Interviewer: What chemical problem does this site on the Bacillaceae 2Fe-2S ferredoxin-type domain-containing protein pose?

Designer: It mixes a helix bearing tyrosine, isoleucine, leucines and arginines with loops rich in basic residues. A binder has to cover greasy surface without stranding the neighboring charges. Every structure and outcome here is computed, with each effect judged from a predicted interface and none measured in a lab.

Interviewer: The target sequence is: MAHVIFIGENDRTYTIHIKEGHTILRAARQGHVPLRHKCGGRASCTTCKVNIADQSQISEPNHKEHYKLGDANISSGMRLSCQTKVYGHVTAHIPQDPYRARINALLKQQQEDH

The starting binder, our first parent sequence, is: SPFDYYNIRDIVLMLKNYSEKTARIAIKELYRMMLKEDAEEARRMFERMAKDLEKQGETMLARIIRDVLKELN

Predicted complex (target, then binder):
């Protein structure tokens, strides 16, 4: 039995129990975790991103992940949740939306400059 | 669409709590990022959003969106 802990916005956590060899996206769907996805698990897009620091209990990045994410993003711990299989205890961070993240950073800079 | 309309709209609506100058800087940056991902869908979404926000009485935000569309298209 595998366990996925999702950490979302405001450090909200979701703990999901799933069979070994199932994907992180499948865990998110079973637990109603608000994880972006678009392609239904076919890796045709990059919307199902998660960040995983300790990857010892998940599948190695596959060719689809390398193609879609690129080496730099994979090296930083980014994975496609639809392609990442779980074999043990895993903690996955749901990334903040990149548009919201950039705007929040810009707004903080404006405040600090005043 | 690579963009979620309600997510982008919520980001824009948050900006009503800021000065018009700050909101304009943020909305312009938001649109630039969206253009890099999908220019046609970015334009369609901002056009829709300007209309929706005007109907909701968010006149300042709607005006800024129209100005950004004119400037960057």
């Amino acid at each position: 039995m595998a366990h996925v802990i999702f950490i979302g916005e405001n450090d909200r956590t979701y703990t999901i129990h799933i069979k070994e060899g199932h994907t992180i996206l499948r865990a998110a769907r079973q637990g109603h975790v608000p994880l972006r996805h678009k392609c239904g698990g076919r890796a045709s897009c990059t919307t199902c991103k998660v960040n995983i620091a300790d990857q010892s209990q998940i599948s190695e990045p596959n060719h689809k992940e390398h193609y879609k994410l690129g080496d730099a993003n994979i090296s930083s711990g980014m994975r496609l949740s639809c392609q990442t299989k779980v074999y043990g205890h895993v903690t996955a961070h749901i990334p903040q939306d990149p548009y919201r993240a950039r705007i929040n950073a810009l707004l903080k800079q404006q405040q600090e400059d005043h | 669409s690579p963009f979620d309309y309600y997510n982008i709209r919520d980001i824009v609506l948050m900006l009503k709590n800021y000065s018009e100058k700050t909101a304009r800087i943020a909305i312009k940056e938001l649109y630039r990022m969206m253009l890099k991902e999908d220019a046609e869908e970015a334009r369609r979404m901002f056009e829709r959003m300007a209309k929706d926000l005007e109907k909701q009485g968010e006149t300042m935000l709607a005006r800024i969106i129209r100005d950004v569309l004119k400037e960057l298209n």

What does S1K/I11L/Y18F/E29D do?

Designer: Predicted affinity falls, so the parent sequence stays. In the binder's first helix, I11 lies against target Y99, R100 and I103, whereas leucine misses I103. In the second helix, D29 keeps the salt bridge to target R102 but also loses I103. Thinner coverage of that isoleucine may be the cost.

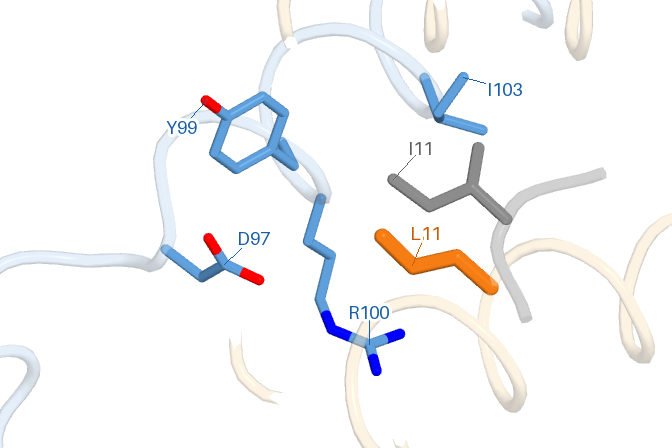
Binder I11->L beside target Y99, R100 and I103, with the old side chain gray, the new one orange and target residues blue. In every panel, a dashed line is a polar contact in that particular model; some don't hold up in repeat predictions, and the text doesn't count them.

Interviewer: And N7L/I8M/M14Q/K55R?

Designer: Predicted binding is about unchanged, and the mutant is set aside. Binder L7 gives up hydrogen bonds to target D97 and R100, while Q14, replacing a methionine that only grazes the target, forms new ones to R100 and N104. These changes may cancel. M8 still meets target Y99, and position 55 stays off the interface.

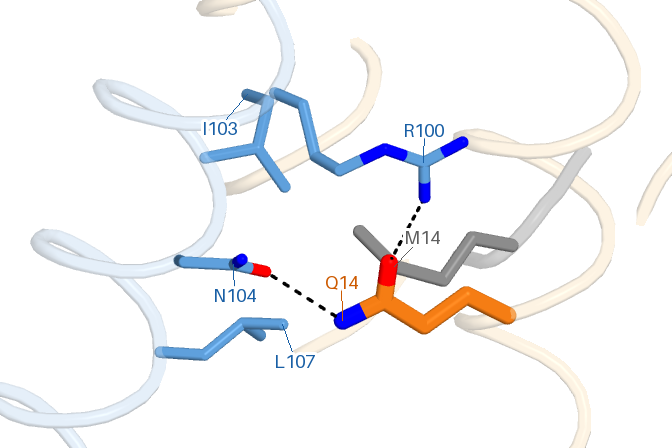
Binder M14->Q with target R100, I103, N104 and L107.

Interviewer: What about S1K/P2V/I8F/Y18F?

Designer: The predicted effect is neutral, so nothing carries forward. Binder F8 and F18 keep their predecessors' contacts with target Y99 and L107, and the first two residues remain peripheral. Since S1->K and Y18->F are tolerated here, the earlier loss more likely involves position 11 or 29.

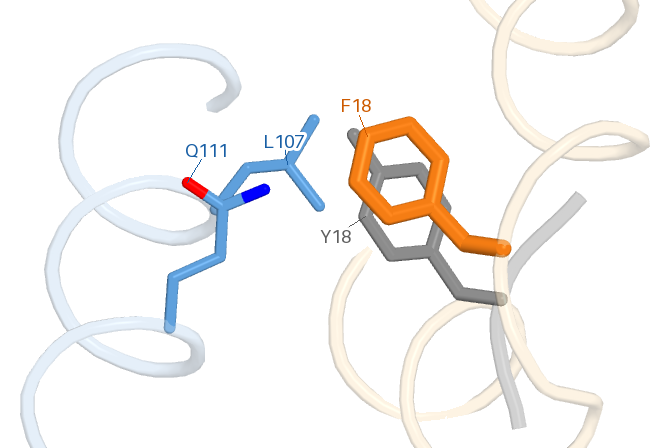
Binder Y18->F near target L107 and Q111.

Interviewer: How does P2D/N7E/I11F/L15V fare?

Designer: It is predicted to bind far more weakly, with no reliable placement on the target. Binder E7 would put an acid near target D97, and F11 a bulky ring where isoleucine fits among Y99, R100 and I103. Either could hurt, but neither is isolated.

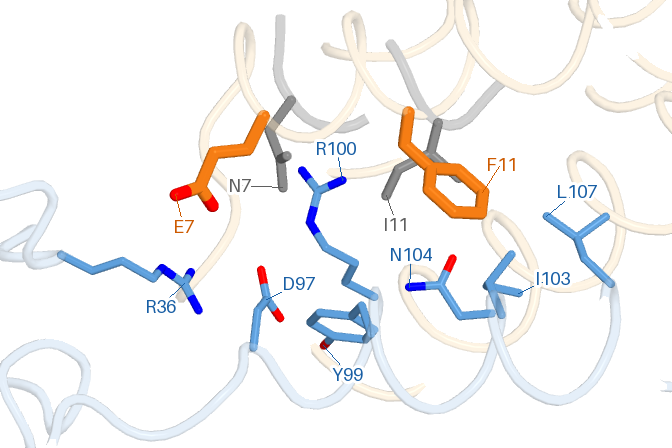
Binder I11->F and N7->E with target D97, Y99, R100 and I103.

Interviewer: What happens with D4P/A26M/E29M/L30M?

Designer: Predicted affinity rises, and this becomes the parent sequence. Binder A26 reaches only target I103, while methionine spans I103, L106 and L107, plausibly filling out that hydrophobic patch. P4 brings a previously idle loop position against target P34 and R36. M29 retains L106 but gives up the R102 salt bridge, which thus seems dispensable, and M30 keeps leucine's partners.

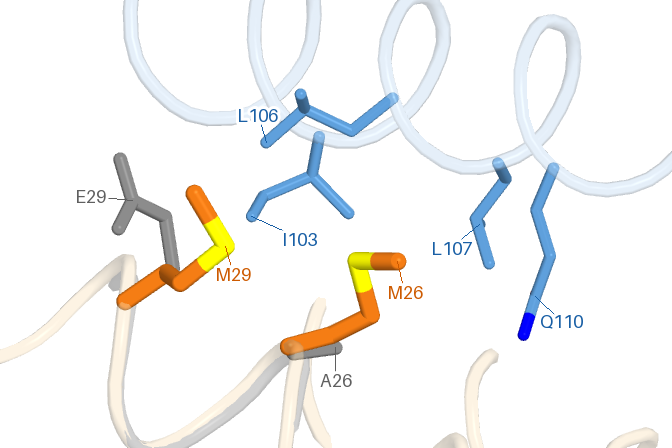
Binder A26->M and E29->M near target I103, L106 and L107, with the old binder laid onto the new pose.

Interviewer: And S1F/P2F/F3Y/N7F?

Designer: The predicted effect is strongly negative, and the binder finds no dependable pose. In the parent sequence, the backbone of residues 1 and 2 hydrogen-bonds to target H37 and R36, and N7 bonds to D97. Added rings may crowd that arrangement, and phenylalanine cannot replace asparagine's side-chain bond.

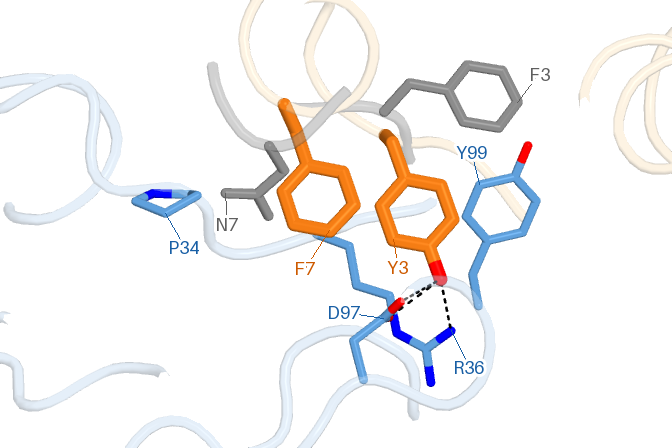
Binder N7->F and F3->Y with target P34, R36, D97 and Y99.

Interviewer: What about N7Y/I8V/M26Y/E37Y?

Designer: Predicted affinity falls sharply, leaving no trustworthy complex. The mutant removes binder E37, which pairs with target R36 and hydrogen-bonds to Y99, and puts rigid rings in place of N7 and the flexible M26. The cause could lie at any of these positions.

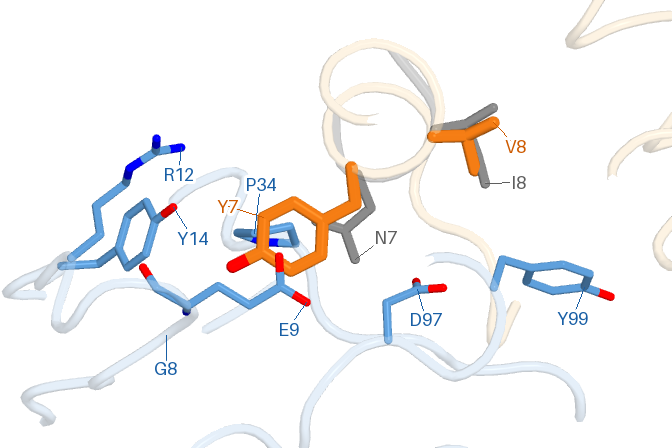
Binder N7->Y and I8->V near target P34, D97 and Y99, with the mutant laid onto the parent sequence's pose.

Interviewer: How about Y6P/I8M/M30L?

Designer: It is predicted to bind more tightly and takes over as the parent sequence. Binder Y6 has no lasting contact, but P6 rests on target P34 and R36. The binder's loop rearranges: F3 leaves target Y99 to pair backbones with H37, and P4's backbone bonds to R36, replacing bonds from residues 1 and 2. Proline's rigidity may favor this path. M8 and L30 keep the same partners as before.

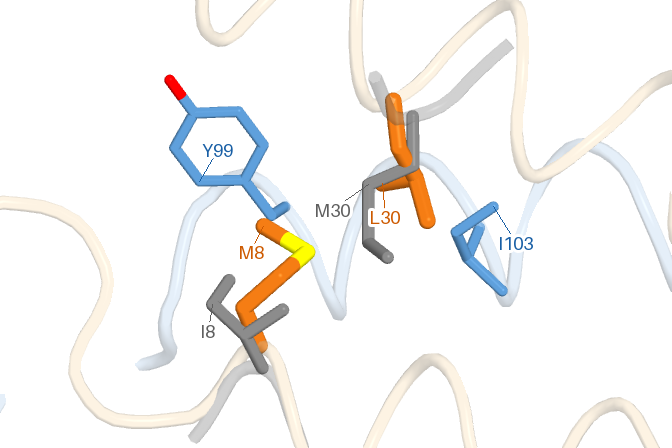
Binder M30->L and I8->M with target Y99 and I103.

Interviewer: What does P6Y/M26A/E37D do?

Designer: It is computed to be strongly unfavorable. Binder Y6 loses target P34 and R36, A26 hardly reaches the hydrophobic patch, and the shorter D37 keeps its bond to target Y99 but loses the R36 salt bridge. The pose shifts and the loop's backbone pairing breaks, so several anchors go together.

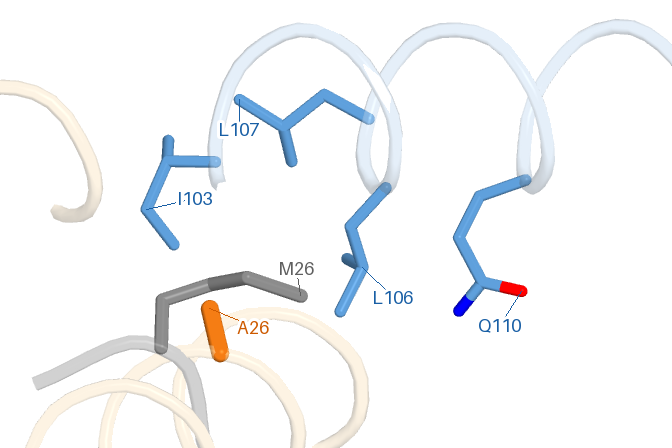
Binder M26->A facing target I103, L106 and L107.

Interviewer: And S1E/P4A/M14L/T22A?

Designer: The mutant is predicted to bind more weakly. Binder E1 loses the bond to target H37. A4 still makes backbone bonds but lacks proline's contact with target K38, and L14 only brushes L107, which methionine covers. Small packing losses may add up.

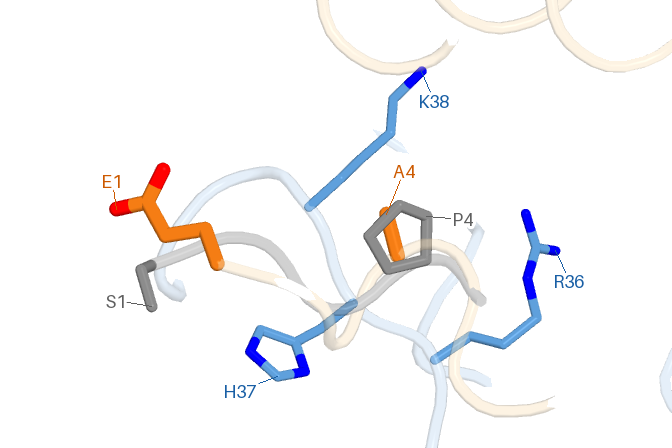
Binder P4->A and S1->E beside target R36, H37 and K38.

Interviewer: What comes of Y5W/N7D/M8Y?

Designer: Predicted affinity falls. Binder W5 loses tyrosine's contact with target Y99, and D7 leaves D97 for P34, perhaps through charge repulsion. Y8 picks up a hydrogen bond to target D97, but the pose moves and binder F3 no longer pairs with H37.

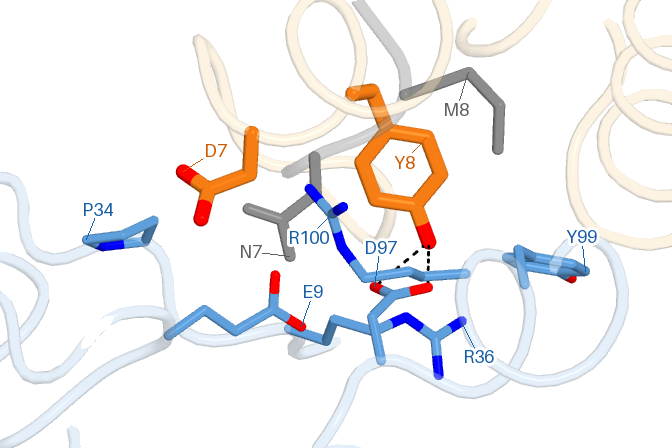
Binder N7->D and M8->Y with target P34, D97 and Y99.

Interviewer: What about Y5E/P6A/N7L/I25K?

Designer: The predicted effect is large and negative. Binder E5 and A6 lose their hold on target Y99, P34 and R36, L7 touches D97 without hydrogen bonding, and K25 just skims Q110. Backbone bonds from binder residues 3 and 4 disappear too. Leucine at 7 is tolerated in an earlier background, so positions 5 and 6 look more suspect.

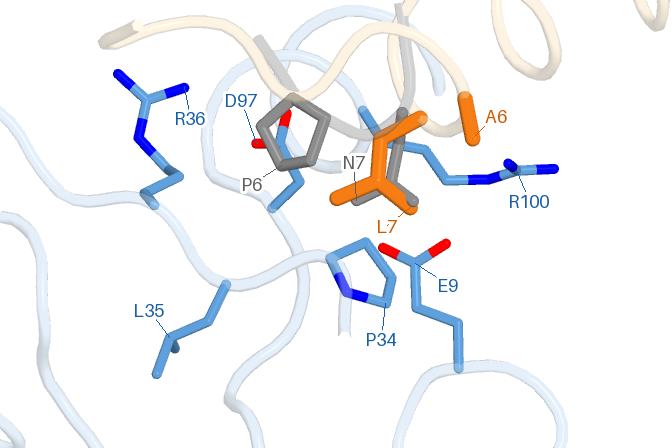
Binder N7->L and P6->A near target P34, R36 and D97.

Interviewer: And P6M/L15H/L30Q/E37L?

Designer: Predicted binding is much weaker, with no credible pose. Binder Q30 would put a polar amide against target Y99 and I103, L37 cannot form a salt bridge, and M6 removes proline's constraint on the loop. Each is a plausible liability.

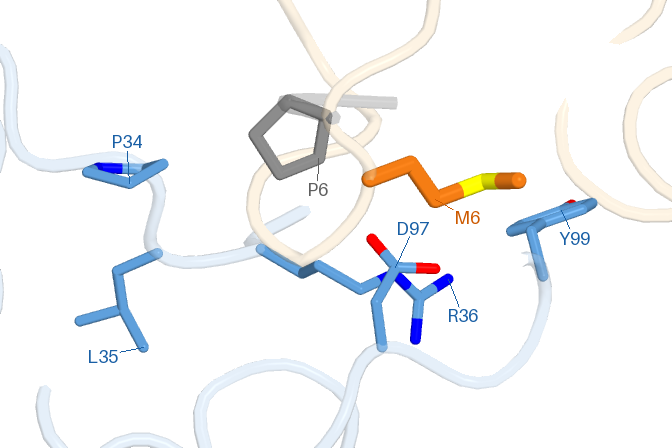
Binder P6->M near target P34, L35 and R36, with the mutant laid onto the parent sequence's pose.

Interviewer: How does S1T/I11V/Y18F/M29A do?

Designer: Predicted affinity drops steeply, and the binder's position becomes uncertain. Binder V11 and A29 both remove carbon facing the target helix, where I11 covers Y99, R100 and I103 and M29 covers L106. Underpacking is a reasonable guess.

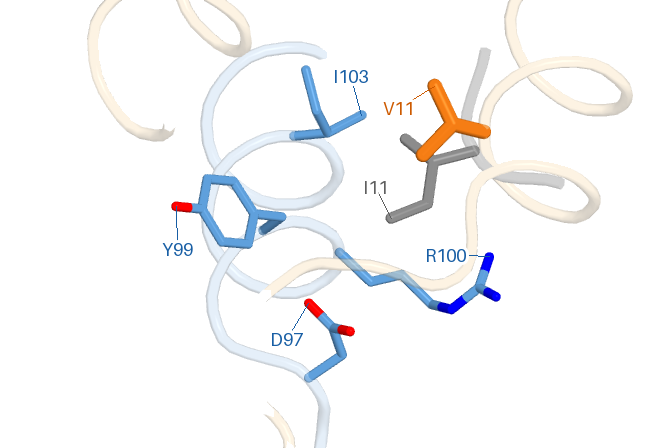
Binder I11->V near target Y99, R100 and I103, with the mutant laid onto the parent sequence's pose.

Interviewer: What about P4I/S19T/L30F/E37D?

Designer: It is computed to be highly unfavorable, without a convincing complex. Binder F30 may be too large for leucine's place against target Y99 and I103, D37 may fall short of R36, and I4 removes a loop proline. Their shares can't be separated.

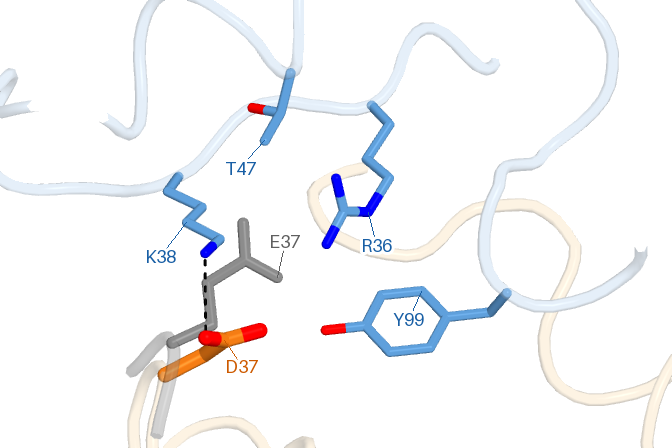
Binder E37->D with target R36, K38 and Y99.

Interviewer: And F3K/M14Q/M34S/I65V?

Designer: The predicted effect is positive, giving a new parent sequence. Binder Q14 trades contact with target L107 for hydrogen bonds to R100 and N104, and E37 adds a salt bridge to K38. K3 preserves the backbone pairing with target H37, S34 still touches Y99, and V65 lies away from the interface. Glutamine suits those polar neighbors, but it also appears in a neutral mutant, so its credit is uncertain.

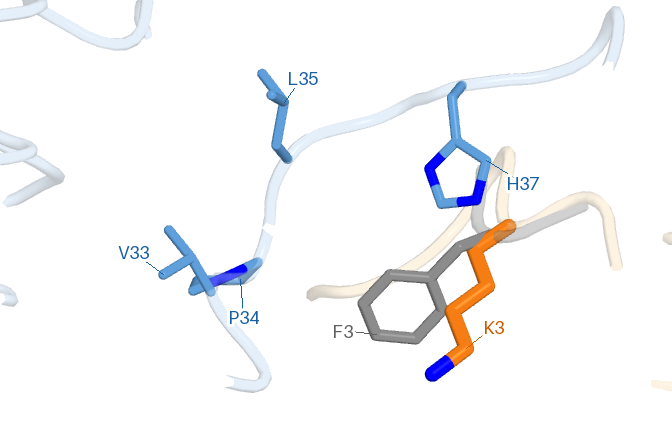
Binder F3->K near target P34, L35 and H37.

Interviewer: What does P4N/Q14R/M29E/S34M do?

Designer: The mutant is predicted to bind much more weakly. Binder R14 replaces glutamine's hydrogen bonds with a positive charge beside target R100, probably a repulsive one. N4 loses target R36 and K38, the pose shifts, and the H37 pairing goes. E29 restores the salt bridge to target R102 but loses I103, while M34 still meets Y99.

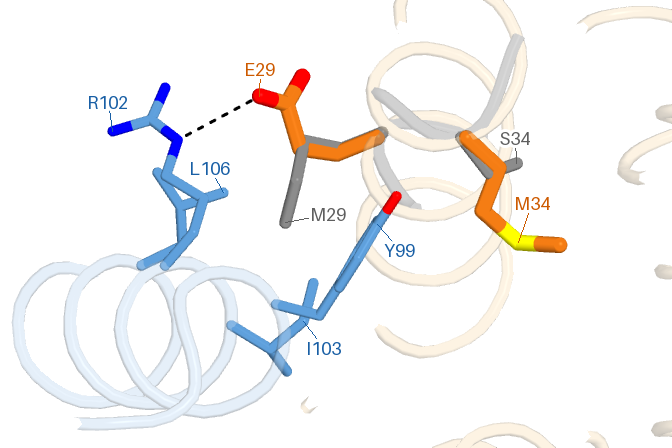
Binder M29->E and S34->M with target Y99, R102, I103 and L106, the old binder laid onto the new pose.

Interviewer: Which design is best overall?

Designer: The one accumulating D4P/A26M/E29M/L30M, Y6P/I8M/M30L and F3K/M14Q/M34S/I65V, with position 30 back at leucine. It is predicted to bind far more tightly than the start, through a confidently modelled interface.

Its sequence is: SPKPYPNMRDIVLQLKNYSEKTARIMIKMLYRMSLKEDAEEARRMFERMAKDLEKQGETMLARIVRDVLKELN

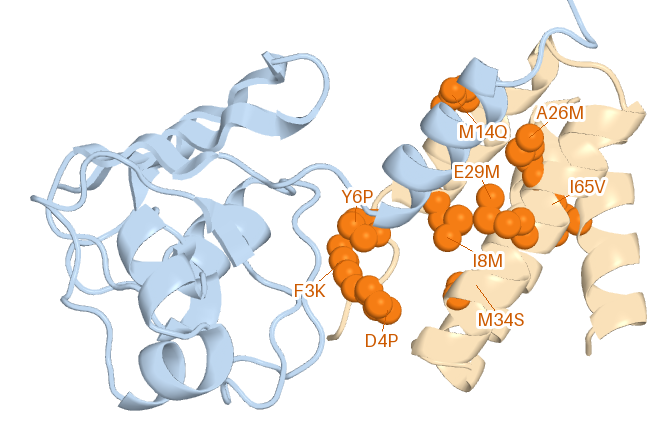
The final complex, with the target pale blue, the binder pale orange and side chains that differ from the start as orange spheres.

Interviewer: So what does this target want from a binder?

Designer: The predictions favor aliphatic coverage of target Y99, I103, L106 and L107, using binder I11, M26, M29 and L30, with Y5 and M8 also against Y99. They favor prolines at binder positions 4 and 6, in a loop whose backbone bonds to target R36 and H37. Around that, they favor polar partners of suitable reach: binder N7 for target D97, Q14 for R100 and N104, and E37 for R36, K38 and Y99.

Mutations come in groups, so single-residue lessons remain inferences. Still, the predictions argue against losing those prolines, shrinking the aliphatic core or forcing rings into positions 11, 26 and 30, shortening or neutralizing binder E37, and placing like charges beside target D97 or R100.